Engineer: How does a small helical protein grip a site made mostly of loops, where prolines and leucines sit among polar side chains and exposed backbone? That is the problem posed by this glyoxalase/bleomycin resistance protein/dioxygenase superfamily protein from Brucellaceae.

The target sequence is: MFMIIERAFIMQTGQLKPTQILESALYVRDIEEAVQFYRDILGLELALPHNHRNAFFRCGTGILLVFDAKETVKPAPEGALPIPTHGTTGAGHMCFAASREQIAEWKQHFAKHGIEIEREFDWPNGARSLYIRDPSGNSLEFAEPKLWNNG

The starting 65-residue minibinder is: SEKERRFYAAIKKLRKKMEEAETESDFDYYQNSAYLTYFSLGLSEELKEELKEIVEEAREVFDRR

Folding the sequences together gives this model.
């Protein structure tokens, strides 16, 4: 009885919690400059036509949202989708998953495009990370997924 | 279909908003609303091309003002 009740409780009390990060957001000073970097150098695909407010890029199953904060702090006009305002100043950060072999390939690719490697090192568990800056000074990382023991 | 009906109803309103927008910023916002509506409804590539034409036409009207 006690063991049966405990198993039933576990099965019934599935937790309400977020399960996946659907979108990541970065803020840039100039959307066209960002498109030249994220699409033309990183090879990401635009999910829909960009404009002076944003460029949205597909990345695996997720979306990288790139915004000009000067635009996103303005309230939605009447009749538009009622998205709340947002925007920050200063450098953001995000990380793309990559194998160790892919990180070496990224390093060579960035060298060809004149993009400085700001940092490269192994974490205590042996995972490799590589860091660059986008044109707006956002910190971009390429890291092996095992950094978080996720494989 | 019902999804296509909802799309066309929304785009009719948003096209007018784009054409009558006071600023480039408002135009871009309405454009985004239109594409996000298209995407959220899971519509065909043919409708995506039609939406591109609608937005281009709205841009021409906006620019002439």
């Amino acid at each position: 009885m006690f063991m049966i009740i405990e198993r039933a409780f576990i099965m019934q009390t599935g937790q309400l919690k977020p399960t996946q990060i659907l979108e990541s957001a970065l803020y840039v000073r100039d959307i066209e400059e960002a498109v030249q970097f994220y699409r033309d150098i990183l090879g990401l695909e635009l999910a829909l036509p960009h404009n002076h407010r944003n460029a949205f890029f597909r990345c695996g199953t997720g979306i990288l949202l790139v915004f000009d904060a000067k635009e996103t702090v303005k309230p939605a006009p009447e009749g538009a989708l009622p998205i709340p305002t947002h925007g920050t100043t200063g450098a953001g950060h995000m990380c793309f998953a990559a194998s160790r072999e892919q990180i070496a390939e990224w390093k060579q690719h960035f060298a060809k495009h004149g993009i400085e490697i700001e940092r490269e090192f192994d974490w205590p568990n042996g995972a490799r990370s590589l860091y660059i800056r986008d044109p707006s000074g956002n910190s971009l990382e390429f890291a092996e997924p095992k950094l978080w023991n996720n494989g | 279909s019902e999804k296509e009906r909802r799309f066309y109803a929304a785009i009719k309103k948003l096209r007018k908003k784009m054409e009558e927008a006071e600023t480039e910023s408002d135009f871009d916002y309405y454009q985004n609303s239109a594409y996000l509506t298209y995407f959220s409804l899971g519509l065909s590539e043919e409708l995506k091309e039609e939406l591109k034409e609608i937005v281009e036409e709205a841009r021409e009207v906006f620019d002439r003002r």

Analyst: It needs to cover the greasy surfaces while satisfying the polar groups it buries, and it approaches with its second helix. All structures and outcomes here are predictions, with no binding measurements behind them. Swapped residues are always the binder's, and the partners they touch are the target's.

Engineer: Take tyrosine 30 to arginine with asparagine 32 to leucine. Tyr30 lies against the target's Pro77, Gly79 and Ala80 and hydrogen-bonds to the Glu78 backbone. Asn32 hydrogen-bonds to Asn51 and Asn54.

Analyst: The modelled interaction gets much weaker, and the binder has no reliable placement. Leucine cannot make Asn32's hydrogen bonds, a plausible cause, though either swap could be responsible.

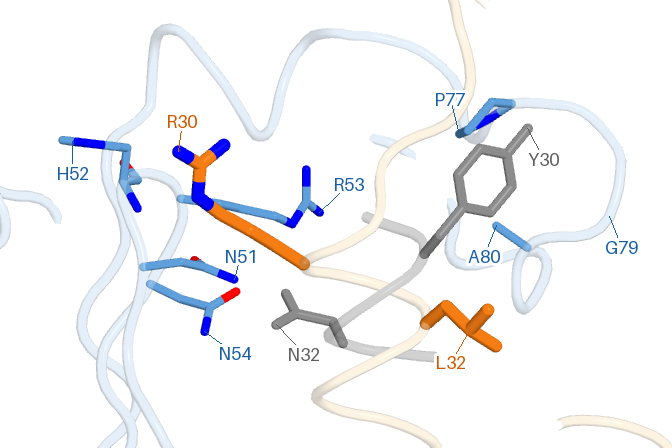
Tyrosine 30 to arginine and asparagine 32 to leucine, overlaid on the earlier pose near Asn51, Asn54 and Pro77, with old side chains gray, new ones orange and target residues blue. In every panel, a dashed line is a polar contact in that particular model; the text follows the consensus of the predictions, so the two can differ.

Engineer: What about tyrosine 30 to isoleucine, plus leucine 36 to isoleucine? Leu36 rests against the target's Leu81.

Analyst: The prediction hardly moves, so the starting design remains the current lead. Ile30 only grazes Pro77 and Ala80, while Ile36 meets Phe56. Tyr30 seems dispensable here, although new contacts from the binder's Gln31 and Lys52 may compensate.

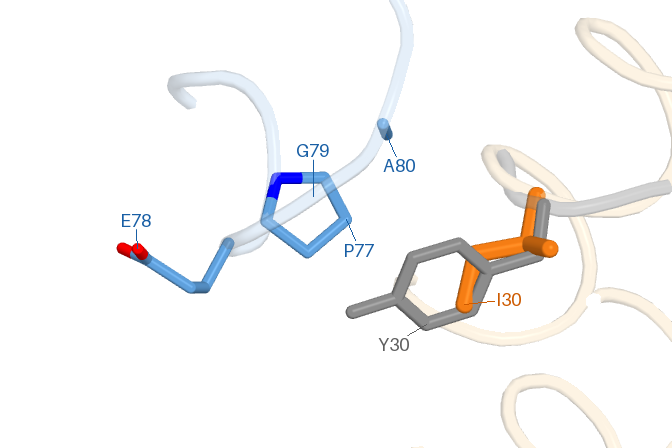
Tyrosine 30 to isoleucine, beside the target's Pro77 through Ala80.

Engineer: And glutamate 24 to proline? In helix 2, Glu24 just brushes the target's His52.

Analyst: The calculation is indifferent. Pro24 makes no lasting contact, suggesting that the light touch contributes little.

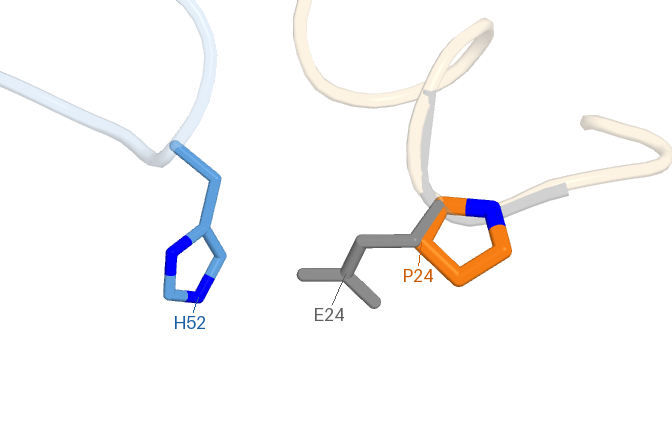
Glutamate 24 to proline, near the target's His52.

Engineer: Consider tyrosine 29 to tryptophan. Tyr29 lies against the target's Arg53, Ala76, Pro77 and Ala80, and hydrogen-bonds to the Ile83 backbone.

Analyst: This variant comes out about level. The larger ring adds packing with Pro75 and Ile83 but loses the hydrogen bond, and those effects may cancel.

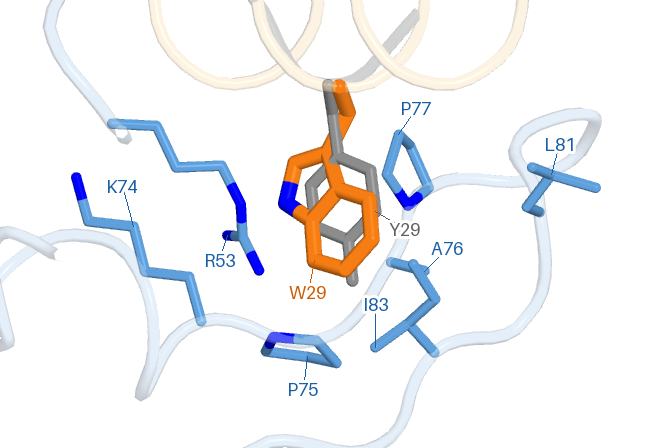
Tyrosine 29 to tryptophan, among the target's Arg53, Pro75, Pro77 and Ile83.

Engineer: How about threonine 37 to isoleucine with lysine 48 to phenylalanine? Thr37 skims the target's Leu81, and Lys48, in helix 3, skims Ala47.

Analyst: The modelled interaction gets stronger, making this the current lead. Ile37 settles against Leu81, Phe48 grazes Pro49, and the binder's Lys52 now rests on that proline. Replacing a hydroxyl with hydrocarbon beside a leucine probably helps, but neither swap is seen alone.

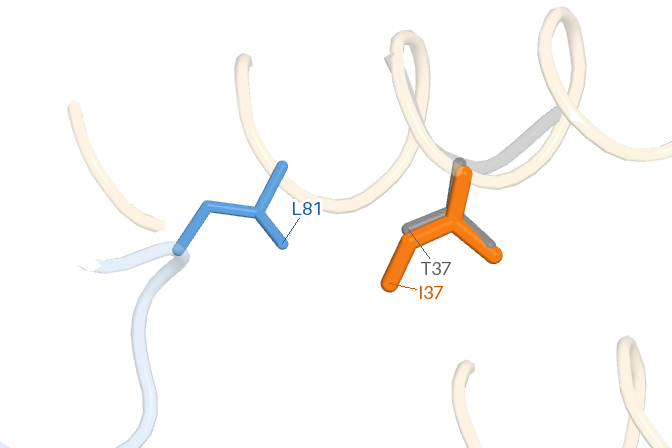
Threonine 37 to isoleucine, beside the target's Leu81.

Engineer: Take serine 33 to alanine and lysine 52 to asparagine. Ser33 touches the target's Leu81 and hydrogen-bonds to its backbone, while Lys52 covers Pro49.

Analyst: The calculation disfavors the pair. Ala33 still touches Leu81 but has no hydroxyl to bond with, the shorter Asn52 scarcely reaches Pro49, and Ile37 slips off Leu81. Any of these losses could matter.

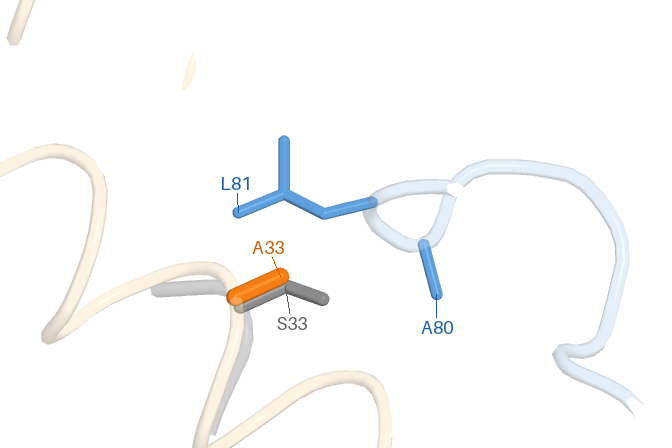
Serine 33 to alanine, beside the target's Ala80 and Leu81.

Engineer: What of leucine 14 to glutamine, tyrosine 35 to glutamate and phenylalanine 39 to arginine? Leu14, in helix 1, grazes the target's Gly79. Tyr35 covers Leu48 and Pro49, and Phe39 also meets Leu48.

Analyst: The modelled interaction weakens sharply. Gln14 and Arg39 bond to the backbones of Gly79 and Ala47 respectively, and Glu35 keeps the old partners. But Arg39 sits near the target's positively charged Arg58, and putting charges by a greasy patch is probably costly.

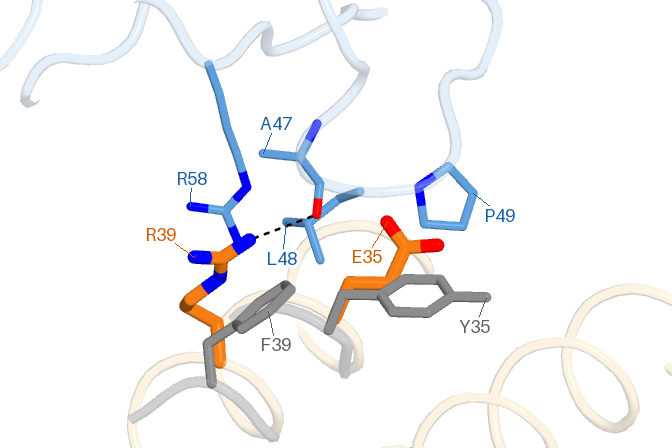
Phenylalanine 39 to arginine and tyrosine 35 to glutamate, near the target's Leu48, Pro49 and Arg58.

Engineer: Suppose we take tyrosine 29 to glutamine, changing the residue that spans the target's Arg53 and the Pro77 loop.

Analyst: That swap is favored by the calculation and joins the current lead. Gln29 keeps Arg53 and Pro77 and hydrogen-bonds to the Pro75 backbone in place of Ile83's. A slim, neutral amide may suit this polar spot better than a ring, even though Ile37 loses its packing with Leu81.

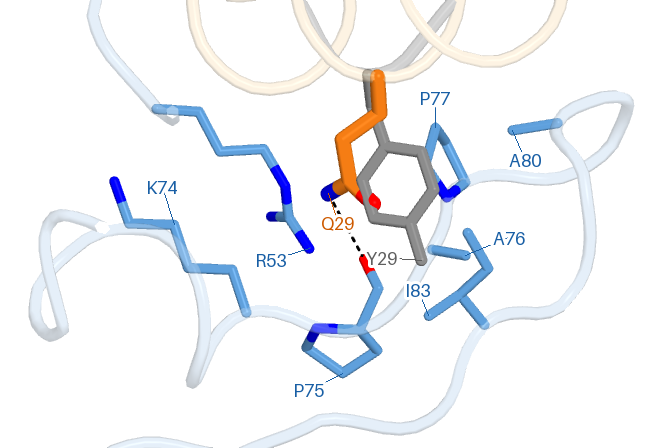
Tyrosine 29 to glutamine, among the target's Arg53, Pro75, Pro77 and Ile83.

Engineer: And glutamate 24 to glutamine, arginine 59 to glutamine and aspartate 63 to glutamate? Glu24 now hydrogen-bonds to the target's His52. In helix 3, Arg59 brushes Asn51 and Asp63 has no regular partner.

Analyst: There is no appreciable predicted change. Gln24 leans on His52 without the bond, and neither Gln59 nor Glu63 engages the target. These positions look peripheral.

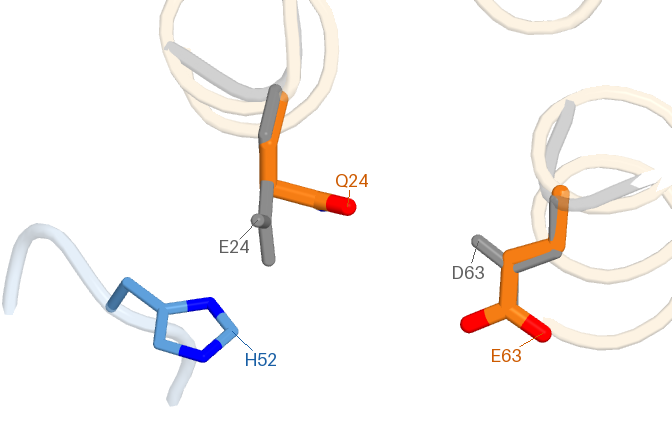
Glutamate 24 to glutamine and aspartate 63 to glutamate, with the target's His52.

Engineer: Consider isoleucine 11 to valine, glutamine 31 to serine and aspartate 63 to glutamate. Only Gln31 reaches the target, lightly, at Pro49, His50 and Asn51.

Analyst: The modelled interaction strengthens, and all three swaps enter the current lead. Ser31 merely grazes Asn51, Val11 and Glu63 stay clear, and Ile37 regains Leu81. The helix may seat better, but the contacts give no clear explanation.

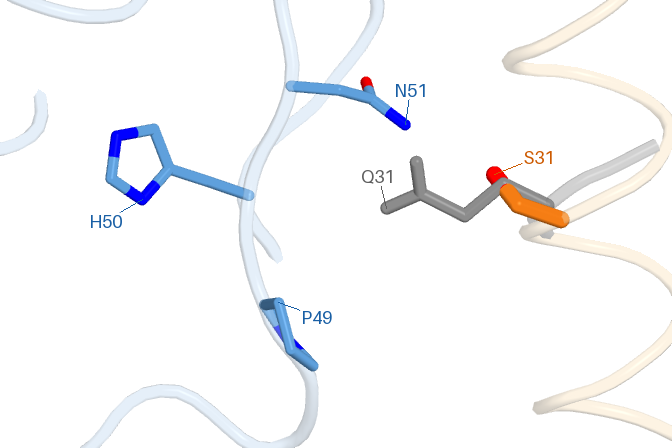
Glutamine 31 to serine, near the target's Pro49, His50 and Asn51.

Engineer: What about lysine 17 to glycine with glutamine 29 to lysine? Lys17 skims the target's Glu78 and Gly79, and Gln29 bonds to the Pro75 backbone.

Analyst: This variant is disfavored. Gly17 loses touch, while Lys29 lies along Pro75, Ala76 and Pro77 without the bond and brings positive charge near Arg53. Repulsion is a likely contributor, and glycine may also loosen helix 1.

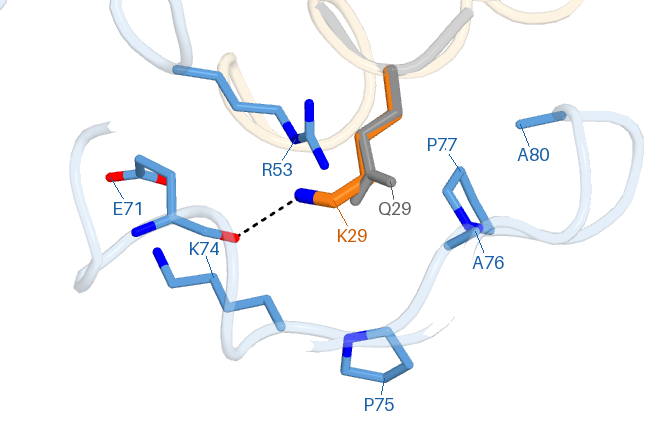
Glutamine 29 to lysine, near the target's Arg53 and Pro75 through Pro77.

Engineer: Take glutamine 29 to leucine, tyrosine 35 to phenylalanine and phenylalanine 39 to aspartate. The current residues hold the target's Arg53, Pro75 and Pro77 on one side, and Leu48 and Pro49 on the other.

Analyst: The calculation strongly disfavors them. Phe35 keeps its partners and Asp39 forms a salt bridge with Arg58. However, Leu29 lacks the backbone bond, position 39 leaves Leu48, and Ile37 leaves Leu81. The salt bridge apparently cannot offset the combined losses.

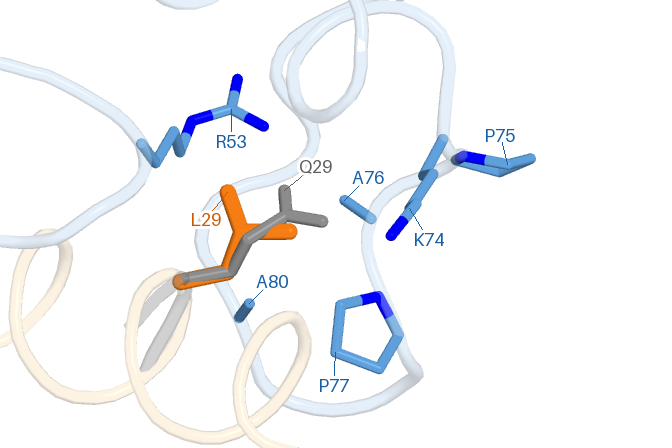
Glutamine 29 to leucine, near the target's Arg53, Pro75 and Pro77.

Engineer: How about phenylalanine 39 to leucine and lysine 52 to tryptophan? They rest on the target's Leu48 and Pro49 respectively.

Analyst: The modelled interaction holds steady. Leu39 keeps Leu48 covered and Trp52 only brushes Pro49, while the binder's Leu36 and Phe48 add packing on that patch. Position 39 seems to need hydrocarbon, though not necessarily a ring.

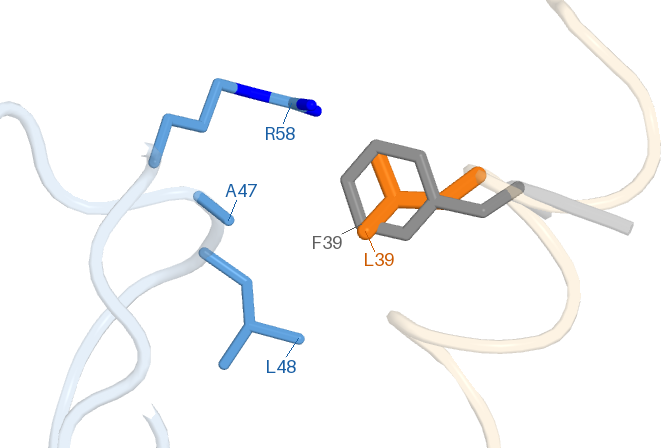
Phenylalanine 39 to leucine, near the target's Ala47, Leu48 and Arg58.

Engineer: And tyrosine 30 to glutamate, asparagine 32 to glycine and lysine 52 to glutamine? Tyr30 lines the target's Pro77 loop, Asn32 bonds to Asn51 and Asn54, and Lys52 covers Pro49.

Analyst: A far weaker interaction is predicted. Glu30 stays on the loop and bonds to the Ala80 backbone, but Gly32 loses contact and Gln52 hardly reaches Pro49. Losing Asn32 is again a suspect, though both variants that remove it also put a charge at position 30.

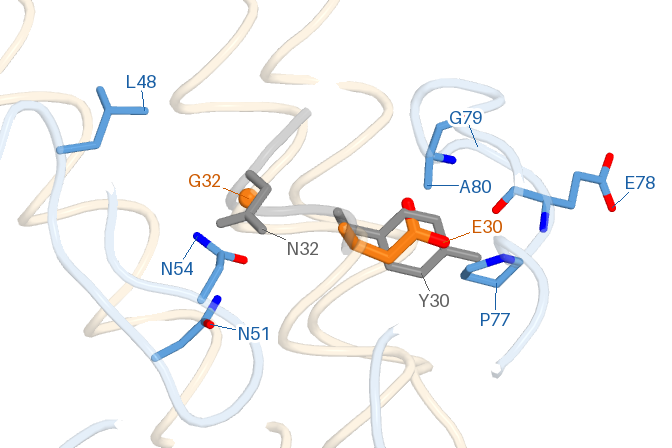
Tyrosine 30 to glutamate and asparagine 32 to glycine, near the target's Asn51, Asn54, Pro77 and Ala80.

Engineer: Consider serine 33 to isoleucine, tyrosine 35 to isoleucine and isoleucine 37 to phenylalanine. Ser33 and Ile37 meet the target's Leu81, and Tyr35 covers Leu48 and Pro49.

Analyst: These are heavily disfavored. Ile35 keeps its partners, but Ile33 meets Ala80 and Leu81 without a hydrogen bond, and Phe37 loses contact. The binder's Ser25 and Gln29 also lose their bonds to Glu71 and Pro75, so added bulk may be shifting the helix.

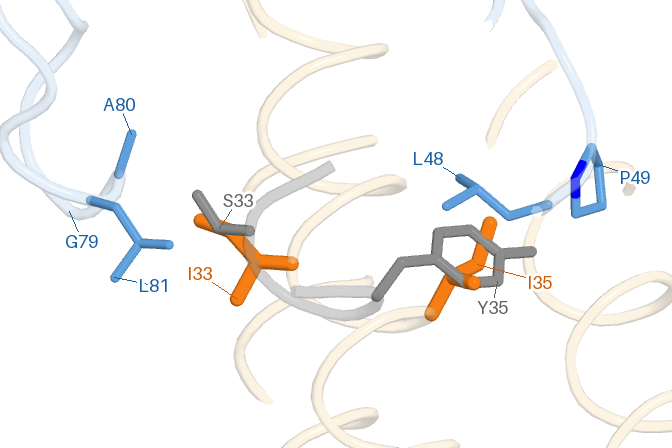
Serine 33 to isoleucine and tyrosine 35 to isoleucine, near the target's Leu48, Pro49 and Leu81.

Engineer: What does lysine 17 to arginine do? Lys17 makes glancing contact with the target's Glu78 and Gly79.

Analyst: It leaves the prediction essentially unchanged. Arg17 bonds to the Glu78 backbone and rests on Gly79, but such contacts at the rim may gain little over contacts with water.

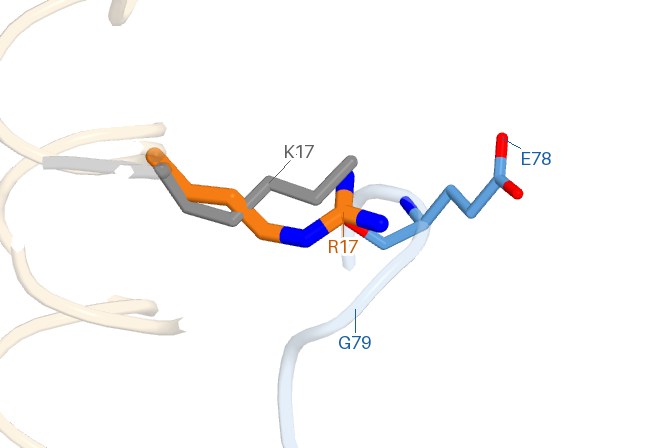
Lysine 17 to arginine, beside the target's Glu78 and Gly79.

Engineer: And glutamine 29 to tyrosine? Gln29 touches the target's Arg53 and Pro77 and bonds to the Pro75 backbone.

Analyst: The modelled interaction gets weaker. Tyr29 recovers its broader packing and its bond to the Ile83 backbone, but gives up Pro75. The preference for glutamine thus holds in both directions, suggesting that fit matters more here than coverage.

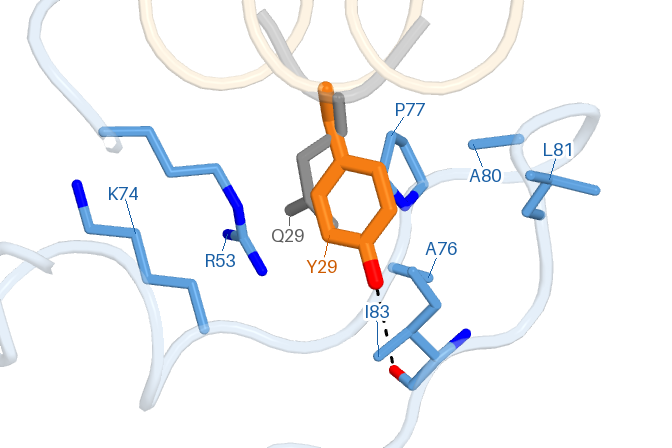
Glutamine 29 to tyrosine, among the target's Arg53, Pro77, Ala80 and Ile83.

Engineer: Which design comes out best overall?

Analyst: The current lead, carrying Val11, Gln29, Ser31, Ile37, Phe48 and Glu63. The calculation favors it far above the start, and its interface is predicted with confidence.

Its sequence is: SEKERRFYAAVKKLRKKMEEAETESDFDQYSNSAYLIYFSLGLSEELFEELKEIVEEAREVFERR

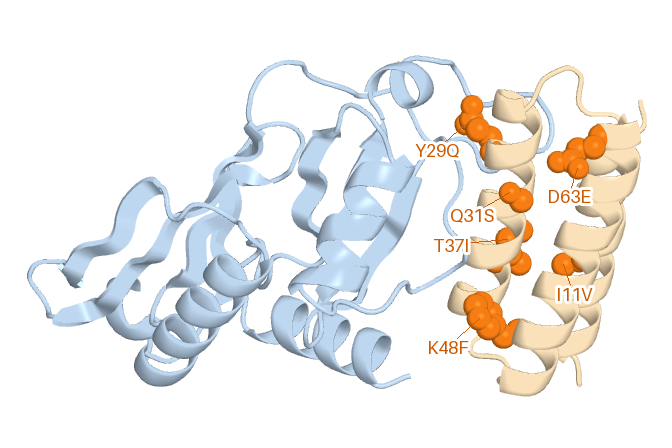
The final complex, with the target pale blue, the binder pale orange and side chains that differ from the start as orange spheres.

Engineer: So what does this target want from a binder?

Analyst: The predictions favor a helix with compact, neutral hydrogen-bonding side chains: Gln29 for the target's Pro75 backbone, Asn32 for Asn51 and Asn54, Ser33 for the Leu81 backbone and Ser25 for Glu71. Around them, the binder's Tyr30 lines the Pro77 loop, Leu36 and Ile37 meet Leu81, and Tyr35, Lys52 and a hydrophobic residue at 39 cover Leu48 and Pro49.

They disfavor variants that remove the polar groups at 32 or 33, add bulk at 33 and 37, put either charge at 39, or bring positive charge near the target's Arg53. Those warnings come from combined swaps, so the best-supported single choice is glutamine over tyrosine at 29.